Tuning a minibinder against a DUF1801 protein

The target is a DUF1801 domain-containing protein from a Chloroflexota bacterium.

Target sequence: MAKSDEVERWFAETRPPSEKAMRRVRDIIVAADRRISEYVKYGTIQFKSDAGDFANFVQVKRAGVNLMLMRGGRLKGRYPHLEGGAVKRIRIADEKEANARKAELTAMVKEWCALQTEGSSDR

Starting binder: MTDEEAERRMRELERELEEARERGERRAMDEVFGRFNRLLDEIENKELSDRVLELYARLYMEVD

Here is the predicted structure of the unmutated complex.
Amino acid sequence: MAKSDEVERWFAETRPPSEKAMRRVRDIIVAADRRISEYVKYGTIQFKSDAGDFANFVQVKRAGVNLMLMRGGRLKGRYPHLEGGAVKRIRIADEKEANARKAELTAMVKEWCALQTEGSSDR
Amino acid sequence: MTDEEAERRMRELERELEEARERGERRAMDEVFGRFNRLLDEIENKELSDRVLELYARLYMEVD
């Protein structure tokens, strides 16, 4: 089943200048934990779990990959390339850097998916 | 785009979001957020783009 038809359409329509790097980041995130899913909202690709929206791409027409974690302050692990306050961001310049960040991205996804999964009282 | 124009566009989008929220128009709010995302693509000044990004995220979390 093609879970990413919507996302593939987004890539085809948007044609981000750093598409190879962006696809690599997306692949790393989706592969990091089976509880992650992808969808398109507000003109960009969103990644979510039962804990809520994990991250989305921003500035998609600019060079480089900019990943925003709106609720990244909920993560407690050490992620040296994750920057910001309550809203966290990580910039990845190209596919080589995406590969270099695989372990860090994977760890973030796994921590996110392990957060409280009930969407009831925390909504 | 100039910084002044970007700030004007940012405030216009903020007003439009408030109006859509007051009318309970979810699709209109989604469209405003999409336009925020496109504005972020057009801003050249890094400091300003960071400020617009923080505003976008804050508004998103307030209405989501």

Every structure and every change in binding described here comes from a computer prediction, with nothing measured in the lab.

Trial 1 is E44D/D50N. The binder's E44, in the loop after helix 2, grazes target R62, while D50 in helix 3 forms a salt bridge with target R89. The result is a predicted gain, and this becomes the best design so far. D44 now makes a salt bridge with R62, and N50 holds R89 through a hydrogen bond. The shorter acid may place its charge better, though the two swaps share the credit.

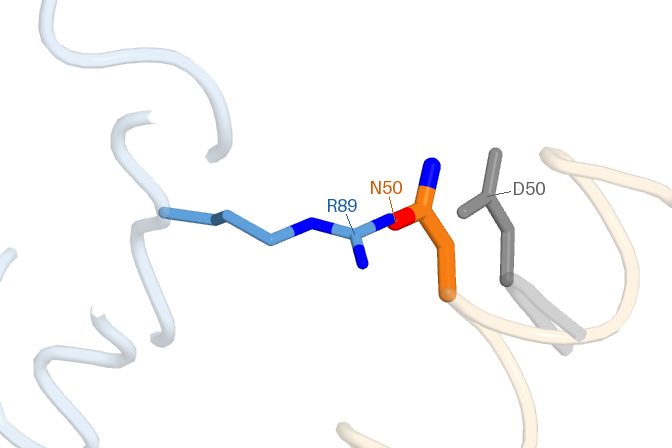
D50N beside target R89, with the old side chain in gray, the new one in orange and target residues in blue. Throughout, dashed lines are the polar contacts of just the one model drawn; a bond that most other predictions lack is treated as absent in the text.

Trial 2 tries R26W/D44E. R26 in helix 2 hydrogen bonds to target Y42 but sits near the like charge of target K41, and D44 has its new bridge to R62. The pair brings a predicted loss and is dropped. Neither new residue keeps a steady target contact, so relieving the repulsion apparently does not pay for the lost bonds.

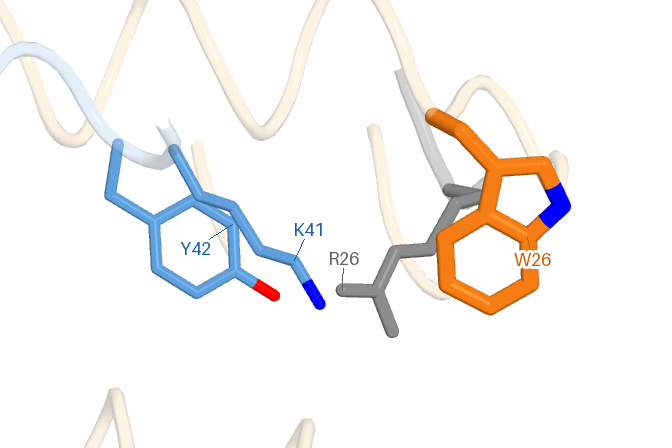
R26W with target K41 and Y42.

Trial 3, D44W/N50K, replaces the binder's partners for target R62 and R89. The predicted loss is large. The variant has no reliable placement on the target, but removing an acid from one arginine and putting a positive charge beside another is plausibly unfavorable.

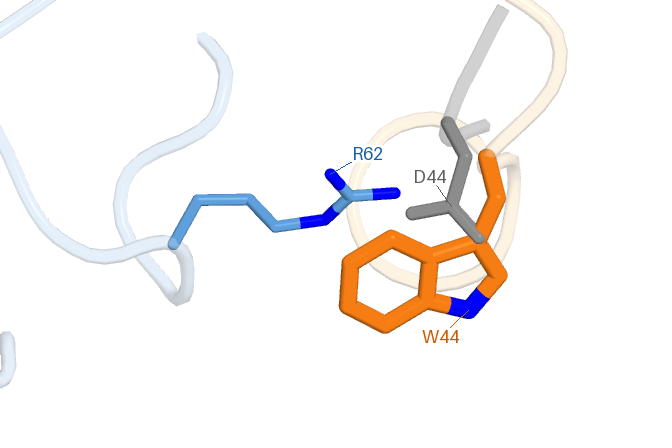
D44W near target R62.

Trial 4 makes Y56H/Y60F in helix 3. Y56 brushes target Y42 and Q46, while Y60 lies against target Y42, D53 and M70 and hydrogen bonds to Y39 and D53. This is a predicted loss. H56 finds no lasting partner, and F60 stays against Y42 and M70 without the hydrogen bonds, suggesting that the tyrosine hydroxyl is useful.

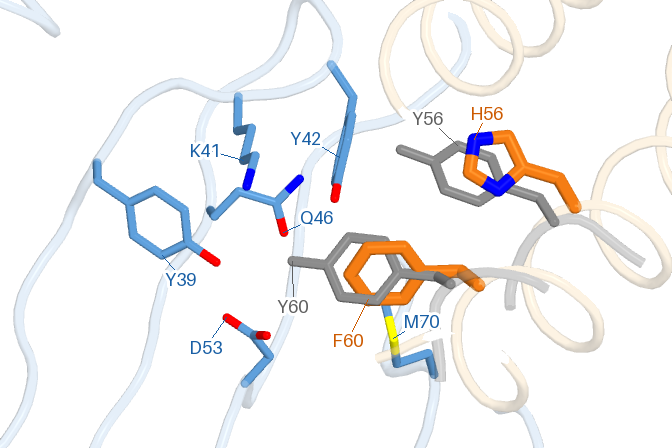
Y56H and Y60F among target Y39, Y42, Q46, D53 and M70.

Trial 5 is D30A/K46D. D30 in helix 2 rests against target Y42, and K46 in helix 3 pairs with target E83. A large predicted gain follows, and both swaps are kept. A30 still touches Y42, D46 forms a salt bridge with target R91, and binder R26 no longer sits close to target K41. An acid may suit this arginine-rich patch, and alanine may sit more easily against an aromatic ring.

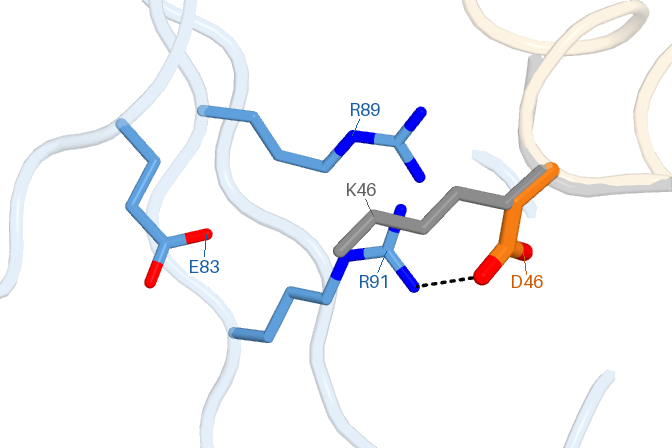
K46D with target E83, R89 and R91.

Trial 6 tests D41L/D46E. The binder's D41, late in helix 2, touches target Q59 and K61, hydrogen bonds to the backbone of V60 and K61, and bonds to R62 through its own backbone. D46 bridges to target R91. The outcome is a large predicted loss, with no dependable bound arrangement. Leucine's side chain cannot hydrogen bond to the target loop, which may contribute, as may the longer acid at 46.

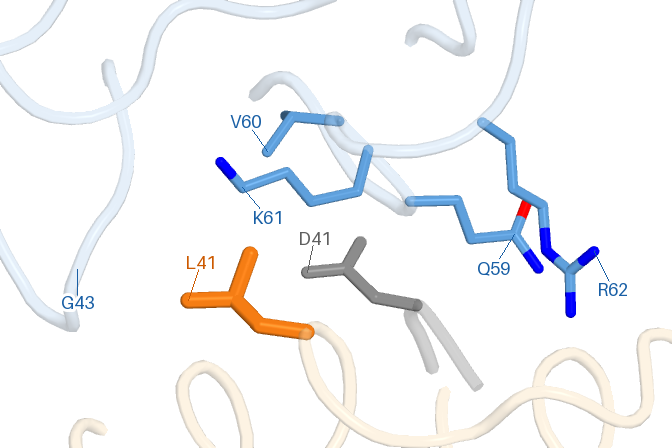
D41L beside target Q59, V60, K61 and R62.

In trial 7, L53N/D64E, the old L53 in helix 3 nestles against target V58 and M68. D64, at the binder's tail, bridges to target K41 but lies near the negative target D53. Predicted binding is essentially unchanged, so neither swap is kept. E64 retains the bridge, escapes the repulsion and hydrogen bonds to Y42. N53 touches only M68, while binder L40 picks up V58. These changes may cancel out.

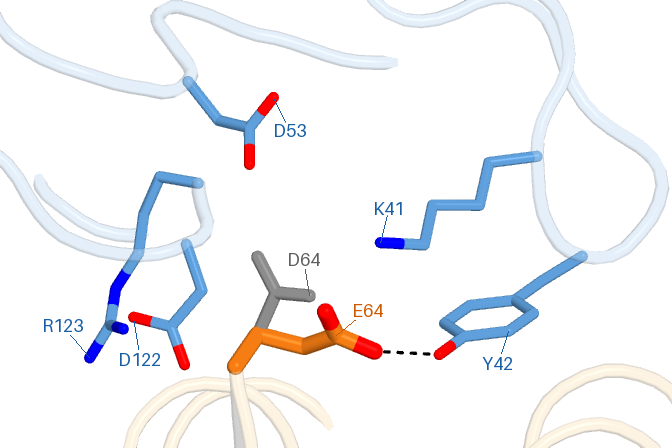
D64E with target K41, Y42 and D53.

Trial 8 pairs A30V/L40D in helix 2. A30 sits against target Y42, and the backbone of L40 bonds to target Q59. The design takes a large predicted loss. V30 only skims Y42, D40 forms a salt bridge with target R62, and binder D41 loses its hold on Q59, V60 and K61. The new bridge probably comes at the cost of a better arrangement along that loop.

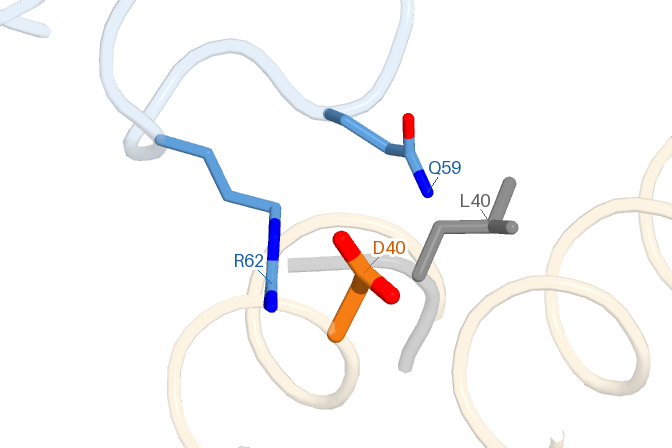
L40D near target Q59 and R62.

Trial 9, A30L/D41N, changes the alanine against target Y42 and the aspartate gripping the target's Q59 to R62 stretch. Again the predicted loss is large. L30 has no stable contact, and binder I43 loses its backbone bond to Q59, yet N41 keeps the aspartate's contacts. Position 30 may have little room, or the negative charge at 41 may matter near K61 and R62.

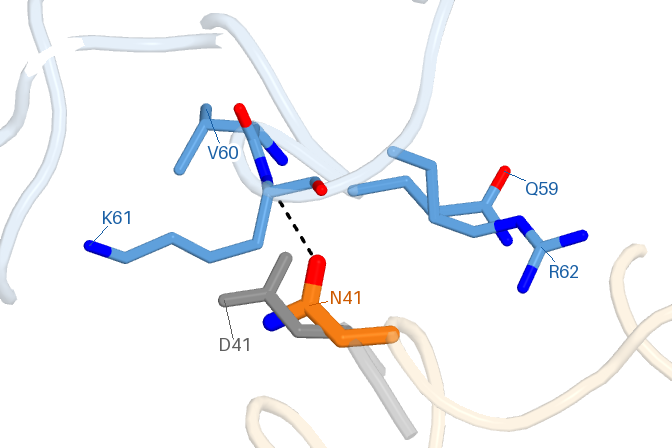
D41N with target Q59, V60, K61 and R62.

Trial 10 is E54R/Y60W in helix 3. E54 leans on target V87, while Y60 contacts target Y42 and M70 and here hydrogen bonds to K41, Q46 and D53. It comes out as a predicted loss. R54 hardly reaches V87, and W60 spreads over more of the target but makes none of those hydrogen bonds. Extra surface seems a poor substitute for the hydroxyl.

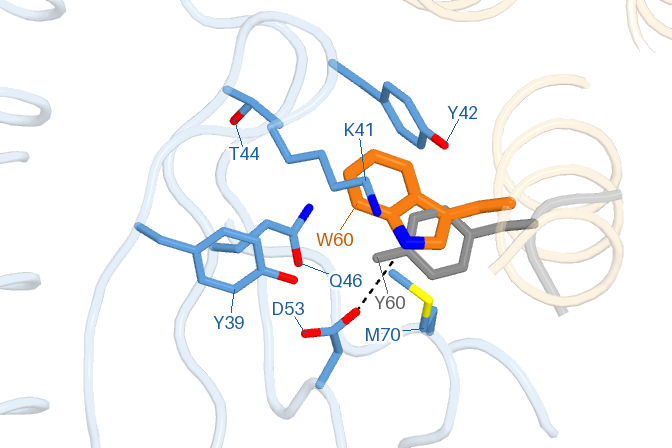
Y60W among target K41, Y42, T44, Q46, D53 and M70.

Trial 11 makes F33I/Y56F. F33 in helix 2 lies against target Y42, and Y56 against target M70. The pair produces a large predicted loss. I33 still meets Y42, and F56 touches target Y42, V58 and M68, so the contacts do not explain the drop.

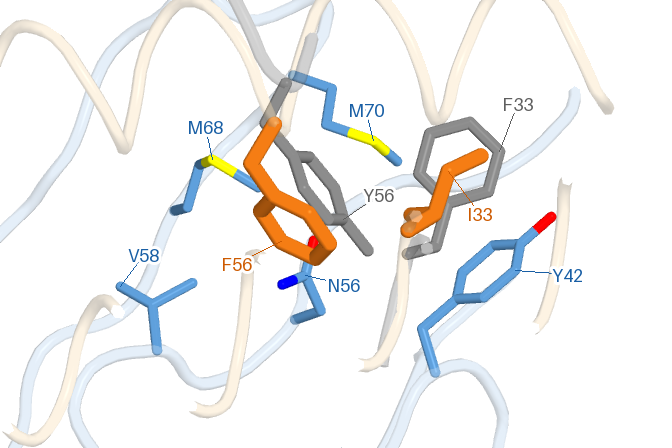
F33I and Y56F with target Y42, V58, M68 and M70.

Trial 12, L53I/D64H, changes the leucine against target V58 and M68 and the tail aspartate near target K41 and D53. This gives a predicted gain and a new best design so far. I53 keeps M68 while binder L40 takes up V58. H64 hydrogen bonds to K41 and Y42 and rests against the Y42 ring. Shedding the repulsion also happened in trial 7, so the added ring contact or keeping 53 hydrophobic may make the difference.

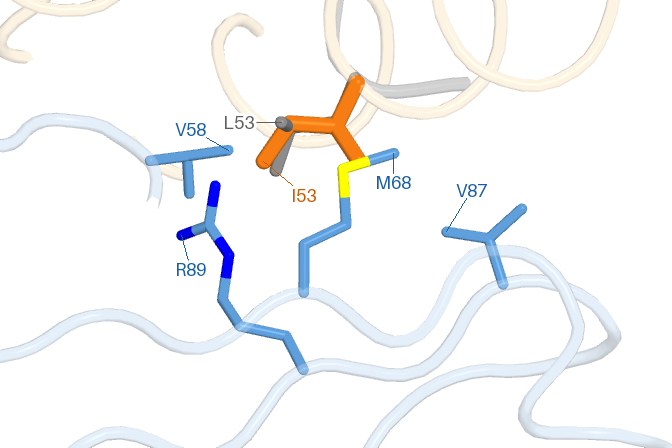
L53I with target V58, M68, V87 and R89.

Trial 13 tries F33I/L40I. F33 contacts target Y42, and L40 touches target V58 and makes a backbone bond to Q59. A large predicted loss results. I33 stays on Y42, but I40 leaves V58 for Q59. Binder D41 loses hydrogen bonds, and D46 replaces D44 as the salt bridge partner of target R62. Even a similar side chain at 40 may disturb this region, though F33I also appeared in trial 11's loss.

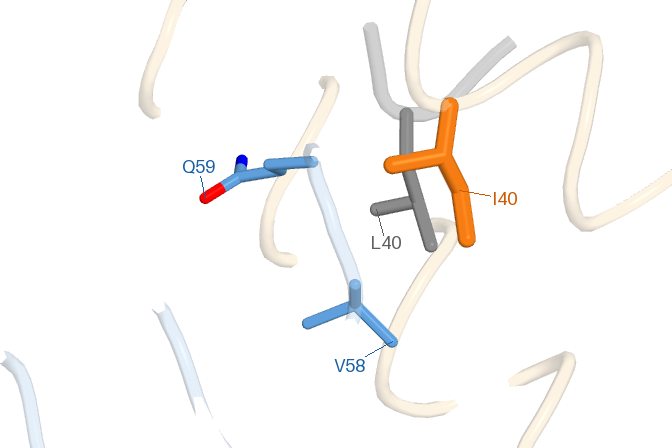
L40I beside target V58 and Q59.

Trial 14 is F33Y/H64K. Both old residues touch target Y42, and H64 also hydrogen bonds to it and to target K41. The predicted loss is large, and the binder finds no convincing position. Lysine could repel K41, or the added hydroxyl at 33 could fit poorly.

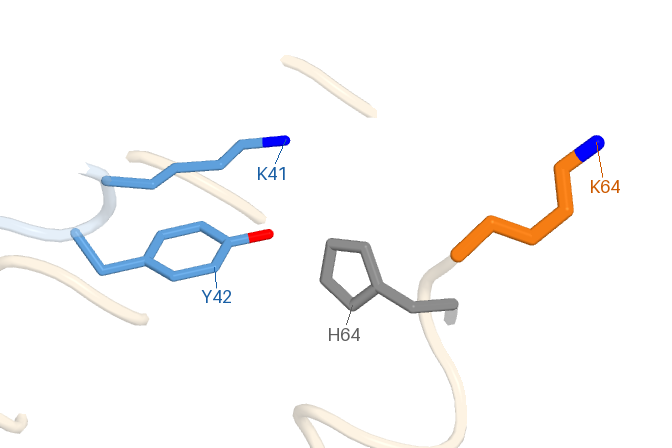
H64K near target K41 and Y42.

Trial 15 makes G34I/N37M in helix 2. G34 scarcely reaches target Y42, and N37 hydrogen bonds to that residue's backbone. The outcome is a predicted gain, and both swaps carry forward. I34 settles against Y42, and M37 reaches target T44 and V58. The added hydrophobic contact likely outweighs the lost hydrogen bond, and replacing glycine may also steady the helix.

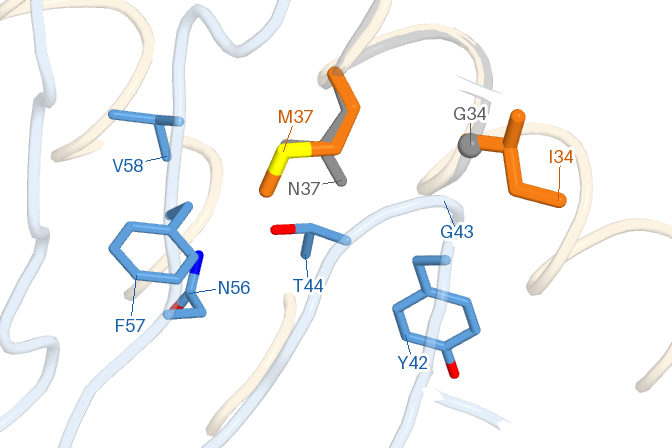
G34I and N37M with target Y42, T44 and V58.

Trial 16, L40Q/Y60G, changes the leucine beside target V58 and Q59 and the tyrosine that contacts target Y42, Q46, D53 and M70. It ends in a large predicted loss. G60 only brushes M70 and R71, while Q40 leaves V58 for Q59 and R62, and binder D44 loses its salt bridge. Removing the ring and rearranging the loop contacts probably both hurt.

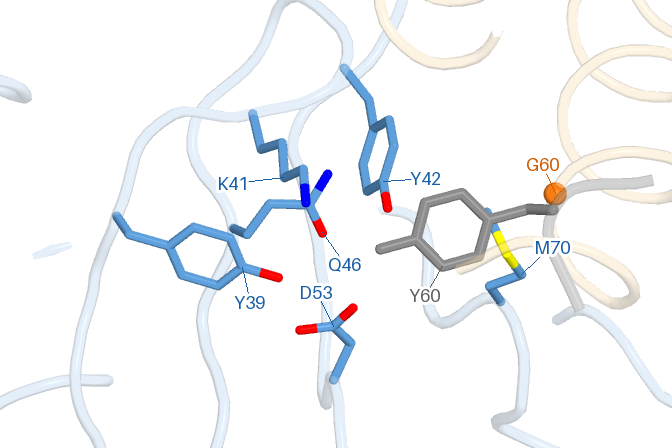
Y60G among target Y42, Q46, D53 and M70.

Trial 17 tests D41N/Y56N. D41 holds the target's Q59 to R62 stretch, and Y56 covers target M68 and M70. This too is a large predicted loss. N41 keeps its hydrogen bonds, but N56 makes no steady contact, and binder A30, L40 and I43 lose contacts. A small polar residue likely covers the methionines poorly, and the missing charge at 41 remains a suspect.

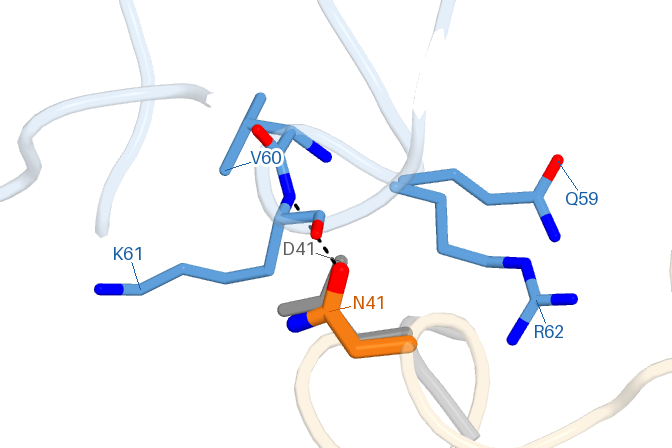
D41N alongside target Q59, V60, K61 and R62.

Trial 18 is D41F/I43L. D41 grips that same stretch, and I43, in the binder's loop, makes a backbone bond to target Q59. The prediction is a large loss, with no trustworthy binding position. A bulky, uncharged ring probably cannot do the aspartate's job, though I43L may contribute.

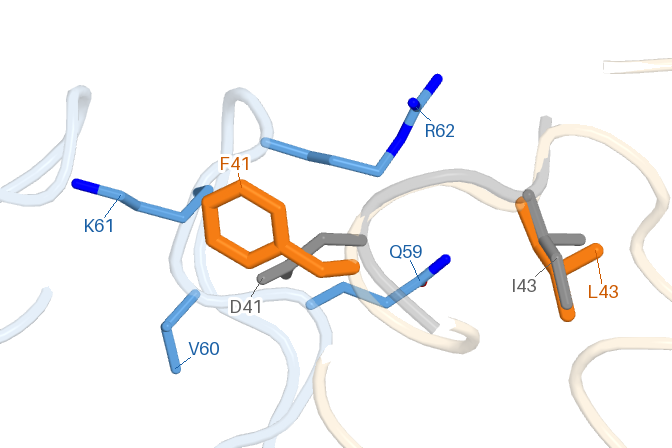
D41F and I43L laid onto the earlier design's pose, with target Q59, V60, K61 and R62.

Trial 19 tries E42P/A57L. E42 at the end of helix 2 grazes target R62, and A57 in helix 3 fits against target M70 and V87. They bring a large predicted loss. Both new residues keep the old contacts, but binder D41 lets go of Q59, V60 and K61. Proline may distort the neighboring backbone, or leucine may push the binder out of position.

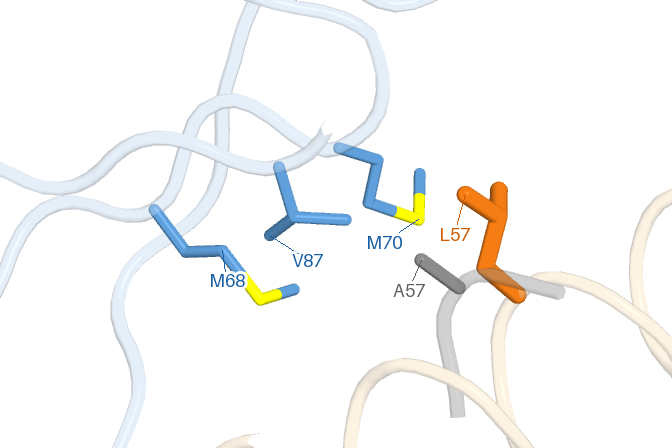
A57L with target M68, M70 and V87.

The best design overall comes from trial 15 and carries D30A/G34I/N37M/E44D/K46D/D50N/L53I/D64H. Its interface is confidently modelled, with a large predicted gain over the start.

Final binder: MTDEEAERRMRELERELEEARERGERRAMAEVFIRFMRLLDEIDNDELSNRVIELYARLYMEVH

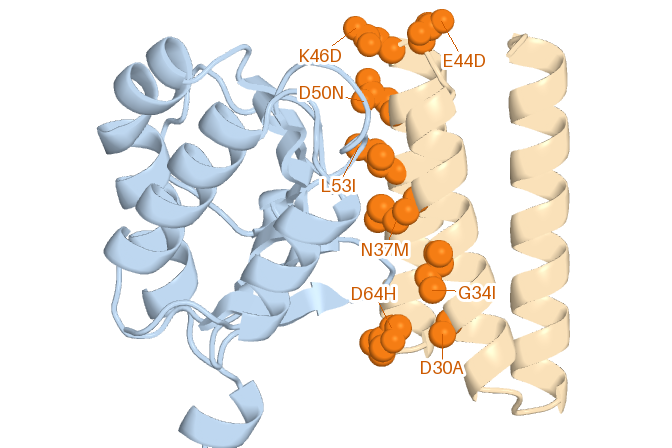
The final complex, with the target in pale blue, the binder in pale orange and side chains that differ from the start as orange spheres.

What this target wants has to be read with care, since every swap came with a partner. The predictions favor surrounding target Y42 with a small binder A30, aromatic F33, hydrophobic I34 and the ring of H64. They favor covering target V58, M68, M70 and V87 with binder M37, L40, I53, Y56 and a small A57. Tyrosine is preferred at binder position 60, where it both contacts Y42 and M70 and hydrogen bonds to target Q46 and D53.

On the polar side, the predictions favor binder D41 against the target's Q59 to R62 stretch, aspartates at 44 and 46 for target R62 and R91, and a neutral hydrogen bonding partner at 50 for R89. They argue against lysine at 50 or 64, extra bulk at 30 or 57, and proline beside D41. Every variant that replaces binder F33, L40, D41, Y56 or Y60 is a predicted loss, even when the new side chain looks similar or makes new contacts.